Side-chain replacements in a minibinder designed against type III pantothenate kinase

The target is a type III pantothenate kinase from the FCB group of bacteria.

Target sequence: MKRLVLDIGNTKTAVGVFQNGELRDQWRITTLHWTTDDLWVILRTLLDPFRDCTPGSVAFATVVPQVRHSVVDLSRRYMGVDPVEVTTMTAGIRIEYDYPHELGADRLANAAGASKMGPLPAIVVDFGTATTFDVIGADGAYVGGAIAPGVGTAAAELFKKAEKLNPVDLEFPLKATGRSTAGAIRSGVLLGAVGAADYTIRRLRLEMEAEPVLWATGGWARGIADECESDLKVCPELTLIGIDEIGERYGDGK

Starting binder sequence: ESKKEKIMRIIIRQMAVFLIMVIFLLKQYKDSDDDDDKEDMIELLKELEENYKEELKEKLKKVN

Predicted complex (target, then binder):
Amino acid sequence: MKRLVLDIGNTKTAVGVFQNGELRDQWRITTLHWTTDDLWVILRTLLDPFRDCTPGSVAFATVVPQVRHSVVDLSRRYMGVDPVEVTTMTAGIRIEYDYPHELGADRLANAAGASKMGPLPAIVVDFGTATTFDVIGADGAYVGGAIAPGVGTAAAELFKKAEKLNPVDLEFPLKATGRSTAGAIRSGVLLGAVGAADYTIRRLRLEMEAEPVLWATGGWARGIADECESDLKVCPELTLIGIDEIGERYGDGK
Amino acid sequence: ESKKEKIMRIIIRQMAVFLIMVIFLLKQYKDSDDDDDKEDMIELLKELEENYKEELKEKLKKVN
């Protein structure tokens, strides 16, 4: 049975099709506040290659409450299934965070993904709309982490109204010294992200009793990981792997 | 199938998704006369275009 997997972030939504724990195909789309039918038209278009064996299961994580109902409705109406939403109740992960309700579904999914990929303990760095650091203990518990501005978010704030940066327009500078305001912003944001990642990882590792595997995911993972001194393993699909794993574990019970 | 047919299917699918997304975005802002909303729409249109370009590039790279 194939599973449709959605990772709905504030800026980007990742869509994947899994079978037997393996990602068969994936897409990224810009997050909009879709209605049920709007989102279904998009998903049906993406899923056309699977029309002969349509997914019979749905799992999703969202940090965008407005889209939750659309996913639930389309799953029931058009796919005939009850979807599994990634939550603290469905993730099957012990959480050491002081206020578990504050923990975003994407961060839970990253923890599940790291646990699936192994070994543990692990640190996951997700270079998305925010840059998040998630610490997963040797027993698979979600210990805690850090949250920083994402690269695109930081750049957009500095450009104000004059210009918005996007992933295609941001490139690592050939020289650290910017010779224009735009160049200086690119340099500071991108080199700063590398430095912040390396230093934050170092500080988190000092608090851990065993050396963690270091994962990088999110849109900026490859570019930033290549510049880091830390041995970050880039896994762009890590969040989707986590959502699929939670969907399999919880959905088998339904 | 042939490499050419695979490339064409990828292009058509990604273009269709891009156009559907543009239509949805324009629908969301259809009745707005607020300058901030217009700037937000333009920024989102740019994001849609750039996502389309990146997704197409990534999908076509796997064929080659």

All structures and binding effects described here are computed, and none has been measured.

Each mutant is compared with its parent, the best design so far, which at first is the starting binder. Mutant 1 combines V17Q, F24P, E50D and E55V. In the binder's first helix, V17 rests on target T45 and L46, and F24 on target D38 and I42. In its second, E50 meets target N166 and V168, while E55 lies against target W27 and forms a salt bridge and a backbone hydrogen bond with target R28. Predicted affinity falls sharply, and no reliable complex emerges. Proline probably disrupts the first helix, although any of the four replacements could contribute.

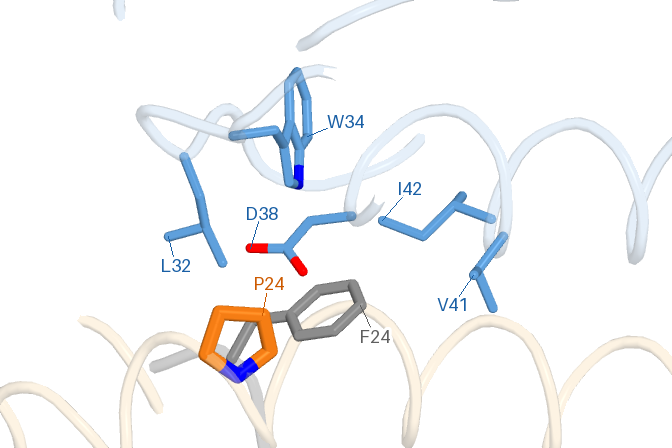
F24P in the mutant overlaid on the parent's pose, near target L32, W34, D38 and I42, with the old side chain gray, the new one orange and target residues blue. Here and below, any dashes link polar atoms that lie close in one sampled model; only those that persist from model to model count as bonds in the text.

Mutant 2 carries R13L alone, at a first-helix position that lies against target T45, L46 and P49. It is a much poorer predicted binder, with no dependable placement on the target. Arginine's long, flexible chain may cover this patch in a way that the shorter, branched leucine cannot.

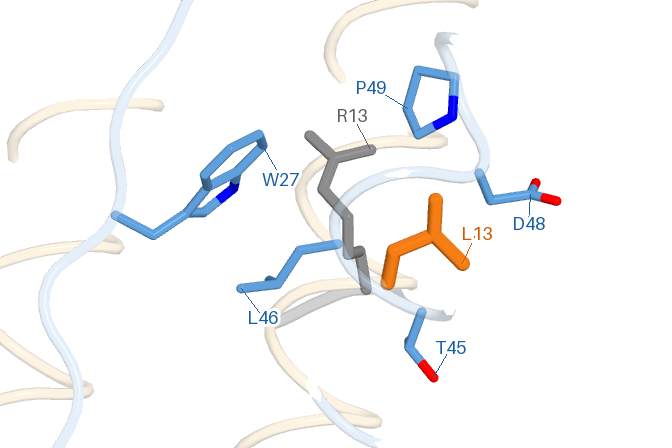
R13L with target T45, L46 and P49.

In mutant 3, F24T removes the aromatic ring beside target D38 and I42. The result is a predicted gain, and this mutant becomes the parent. T24 touches target L32 and D38, and binder I20 now reaches target I42. A smaller side chain seems to let the helix settle more closely against the target.

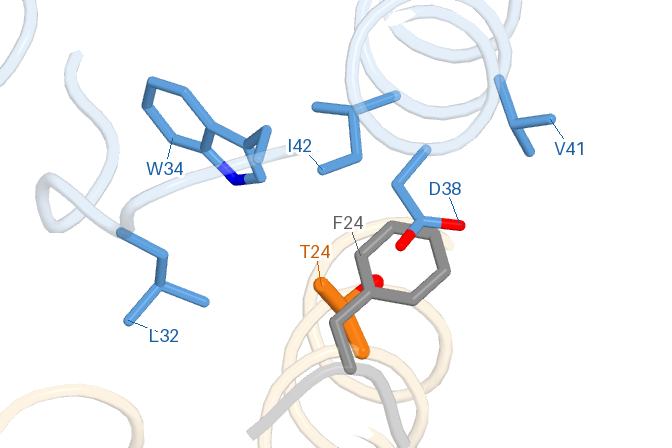
F24T among target L32, W34, D38, V41 and I42.

Mutant 4 introduces E58Y in the second helix, where the glutamate only grazes target R28. Predicted affinity is essentially unchanged, and the parent is retained. The tyrosine merely brushes target Q26, and binder E55 loses its salt bridge to target R28, so the ring appears to add little.

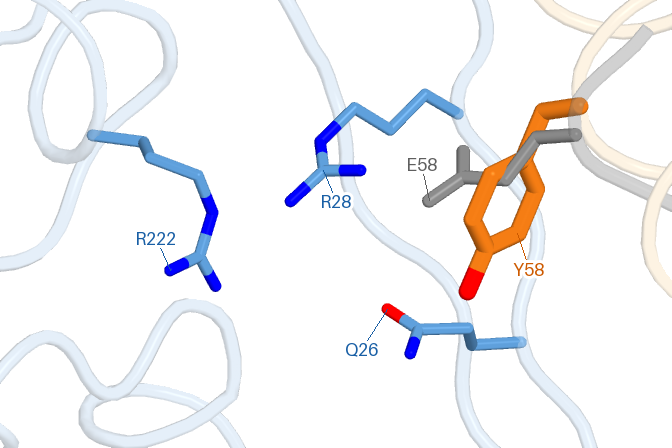
E58Y beside target Q26 and R28.

Mutant 5 makes the replacement R9Y at a first-helix position with no persistent target contact. It is level with the parent by the score and is not kept. The tyrosine also fails to engage the target, which probably explains the indifference.

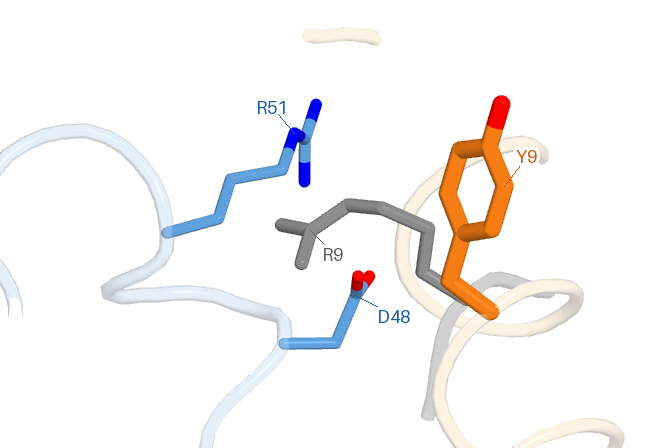
R9Y with target D48 and R51.

Mutant 6 combines R13M, L25R, E55Y and K59A. Binder R13 covers target T45 and L46, L25 touches target L32, and E55 and K59 hold the target strand from Q26 to R28. A large predicted loss follows, and the binder cannot be placed with confidence. Both helices have contact residues altered at once, so no single cause can be assigned.

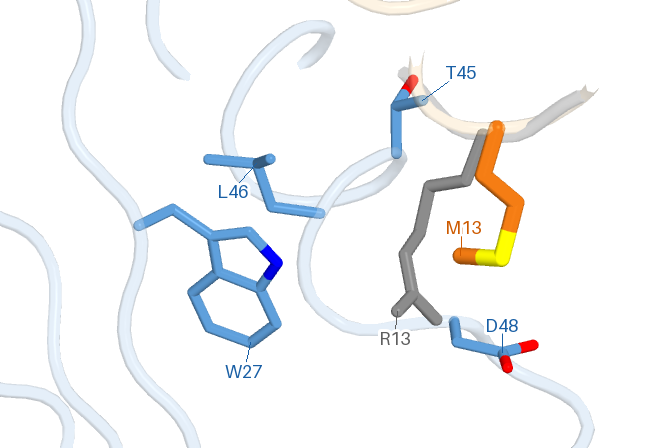
R13M in the mutant overlaid on the parent's pose, near target W27, T45 and L46.

In mutant 7, T24E replaces the threonine that touches target L32 and D38. This is a poorer predicted binder. The glutamate keeps both contacts but brings its negative charge close to that of target D38, and repulsion is the likely cost.

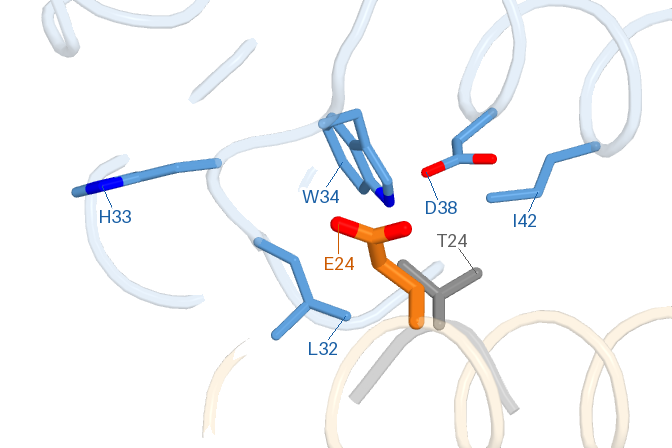
T24E with target L32, W34 and D38.

Mutant 8 carries R9F, L25S, K46R and E58D. Binder L25 rests on target L32, whereas K46 and E58 only skim target N166 and R28, respectively, and R9 has no lasting partner. Predicted affinity falls. F9 and R46 make no stable contact, and S25 hardly reaches target L32. The weakened hydrophobic contact may outweigh a new salt bridge between binder D58 and target R28.

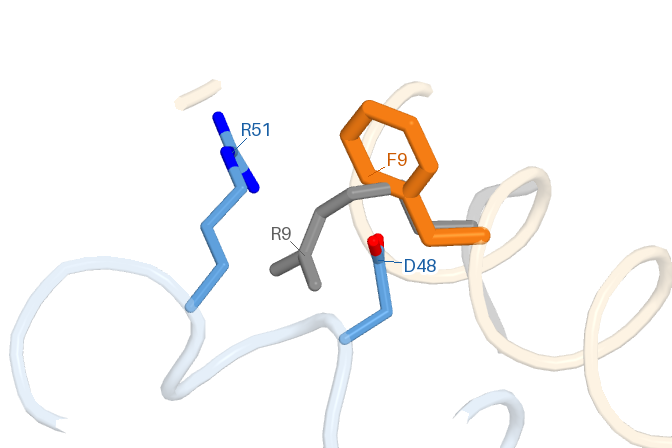
R9F with target D48 and R51.

Mutant 9 introduces L44I at a second-helix position in marginal contact with target T30. The prediction shows no appreciable change, and the parent stays. The isoleucine makes an equally faint contact with target L32, as might be expected of a conservative exchange at the rim of the interface.

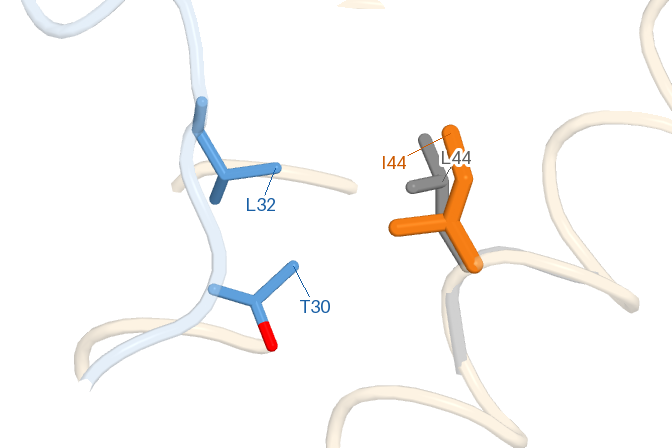
L44I near target T30 and L32.

Mutant 10 combines I20W, Q28T, N51Y and E55K. Binder I20 sits on target V41 and I42, Q28 hydrogen bonds to the backbone of target H33, and N51 bonds to target K12 and, like E55, to the backbone of target R28. The mutant is far inferior by the score and has no credible bound arrangement. The two large rings may crowd the interface, and lysine puts a positive charge where glutamate paired with target R28.

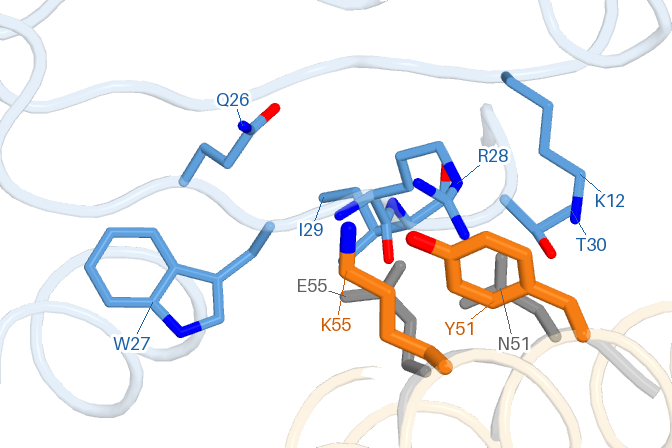
N51Y and E55K in the mutant overlaid on the parent's pose, near target K12, W27, R28 and I29.

Mutant 11 carries I20L, M21F, L44I and E47M. Binder I20 contacts target V41 and I42, and M21 nestles among target T30, L32, W34 and I42. L44 grazes target T30, which E47 also touches while pairing with target K12. Predicted affinity falls steeply. L20 adds target T45 and F21 adds target I29, but M47 cannot form the salt bridge, and binder L25 leaves target L32. The lost ion pair or the bulk of phenylalanine could be responsible, and extra contacts evidently need not mean a better fit.

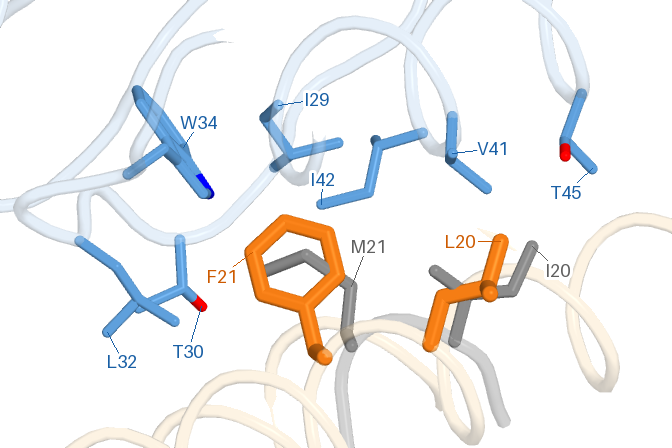
M21F and I20L with target I29, T30, L32, W34, V41, I42 and T45.

Mutant 12 combines K27Y, N51S, E54Q and E55T. Binder K27 forms a salt bridge with target D38, N51 and E55 grip the strand around target R28, and E54 has no regular partner. The predicted loss is large. Y27 loses hold of the target, S51 makes only fleeting contacts, and T55 keeps just the backbone hydrogen bond. Binder E47 also parts from target K12, so the loss of several polar anchors is a plausible explanation.

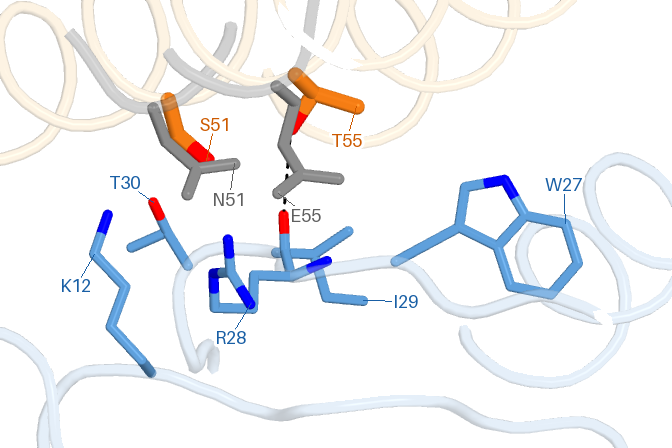
N51S and E55T with target K12, W27, R28, I29 and T30.

In mutant 13, M21N alone replaces the methionine enclosed by target T30, L32, W34 and I42. It is a far poorer predicted binder. The asparagine touches target L32 and hydrogen bonds to W34 but no longer reaches T30 or I42, and binder T24 loses target D38. This side chain is probably too short to fill the pocket.

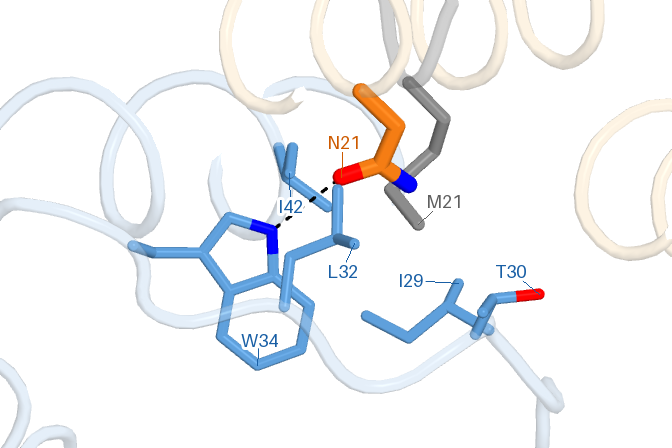
M21N among target T30, L32, W34 and I42.

Mutant 14 carries R9Y, R13L, M21Q and K59Q. Binder R9 is unengaged, R13 covers target T45 and L46, M21 fills its pocket, and K59 contacts target W27 and the backbone of Q26. Predicted affinity drops substantially. Y9 finds target D48 and P49, and Q21 bonds to the backbone of target T30 while touching L32 and I42. However, L13 touches only target P49, Q59 disengages, and binder T24 and L25 both lose target L32. R13L, damaging by itself in the starting binder, is a likely contributor.

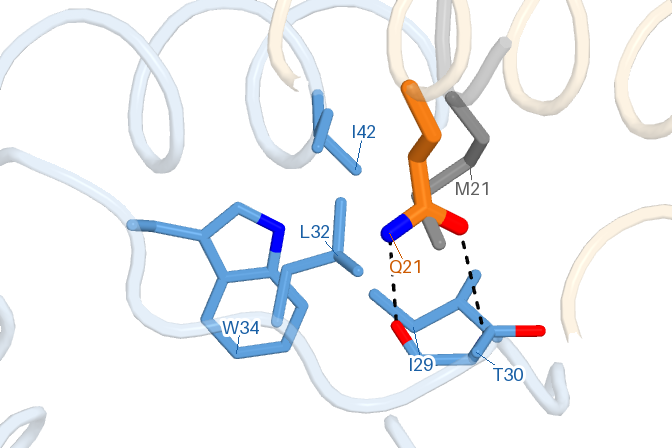
M21Q among target T30, L32, W34 and I42.

Mutant 15 introduces L48W alone, where the second helix rests on target T30. The outcome is a large predicted loss, with no trustworthy model of the complex. There is presumably too little room here for an indole ring.

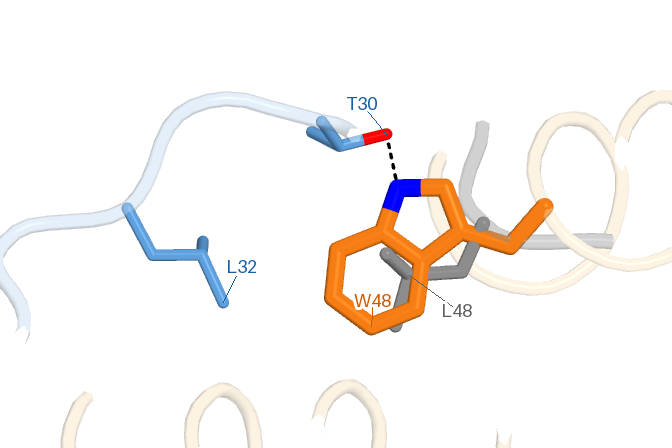
L48W near target T30 and L32.

Mutant 16 combines I20L, L48Y, E58H and K59E. Binder I20 lies on target V41 and I42 and L48 on target T30, while E58 skims target R28 and K59 holds target Q26 and W27. It is markedly inferior by the score. L20 preserves its contacts, Y48 extends to target L32, and H58 only brushes target Q26. E59 hydrogen bonds to target W27 but approaches the like charge of target D25, and binder E47 and N51 lose target K12 and I29, respectively. Repulsion at position 59 and crowding at 48 are both plausible causes.

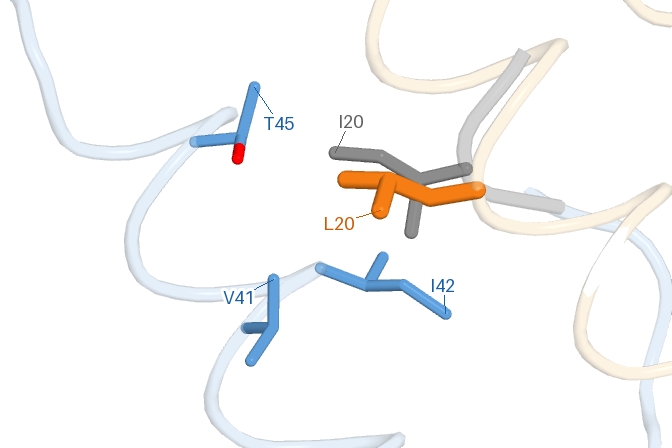
I20L with target V41, I42 and T45.

Mutant 17 carries I20L, M21Q, L48V and E58W. As before, binder I20 meets target V41 and I42, M21 occupies the pocket beside target W34, L48 touches target T30, and E58 grazes target R28. Predicted affinity rises, and all four replacements are kept. L20 and V48 maintain the old contacts, and W58 lies against target Q26 and R28. Q21 touches target L32 and I42 while hydrogen bonding to W34 and the backbone of T30. Binder E47 trades its salt bridge for a backbone hydrogen bond with target T30. Glutamine may supply reach that asparagine lacks, but M21Q and I20L also occur in poorer mutants, and the gain belongs to the combination.

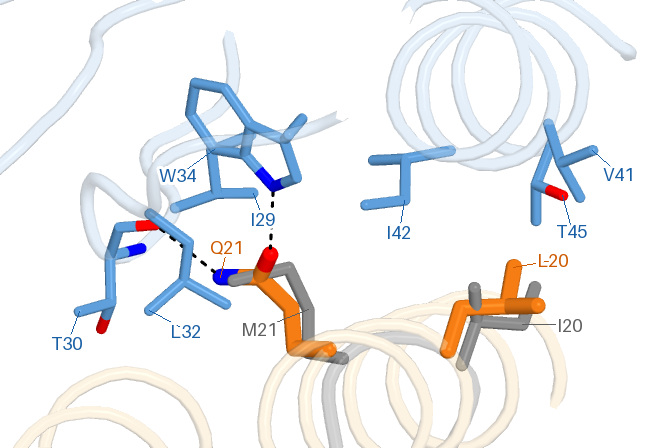
M21Q and I20L with target T30, L32, W34, V41 and I42.

Mutant 17 is the best design overall and a better predicted binder than the starting sequence, from which it differs by I20L, M21Q, F24T, L48V and E58W. Its interface is modelled with confidence.

Final binder sequence: ESKKEKIMRIIIRQMAVFLLQVITLLKQYKDSDDDDDKEDMIELLKEVEENYKEELKWKLKKVN

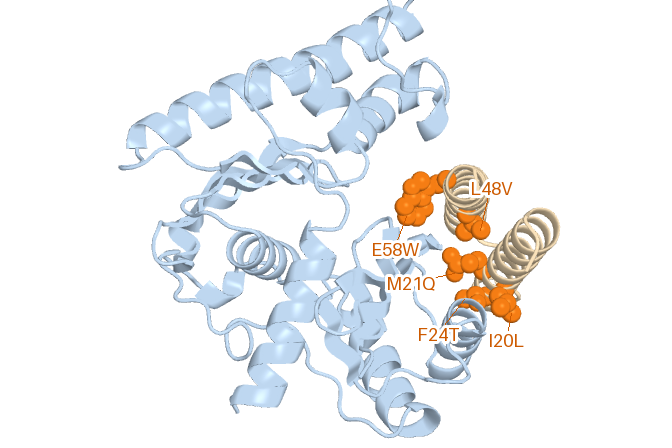
The final complex, with the target pale blue, the binder pale orange and side chains that differ from the start as orange spheres.

The predictions favor a first helix that covers target V41, I42, T45 and L46 with arginine at position 13 and medium aliphatic side chains at 17 and 20. Position 21 suits a long, flexible residue, either methionine or, in the final combination, glutamine. A small, neutral threonine is favored at 24, with L25 on target L32, K27 paired with target D38, and Q28 bonded to the backbone of target H33.

In the second helix, the favored designs keep a modest aliphatic residue at 48 and polar anchors along the target strand. N51 and E55 bond to the backbone of target R28, and in the final model binder E54, E55 and K59 pair with target K12, R28 and D25, respectively. Tryptophan fits at 58, whereas single replacements at 9 and 44 make little difference. Single replacements argue against leucine at 13, asparagine at 21, glutamate at 24 and tryptophan at 48. Combined mutants suggest, less firmly, avoiding proline within the first helix, an aromatic ring at 21, a negative charge at 59 and any replacement of E55.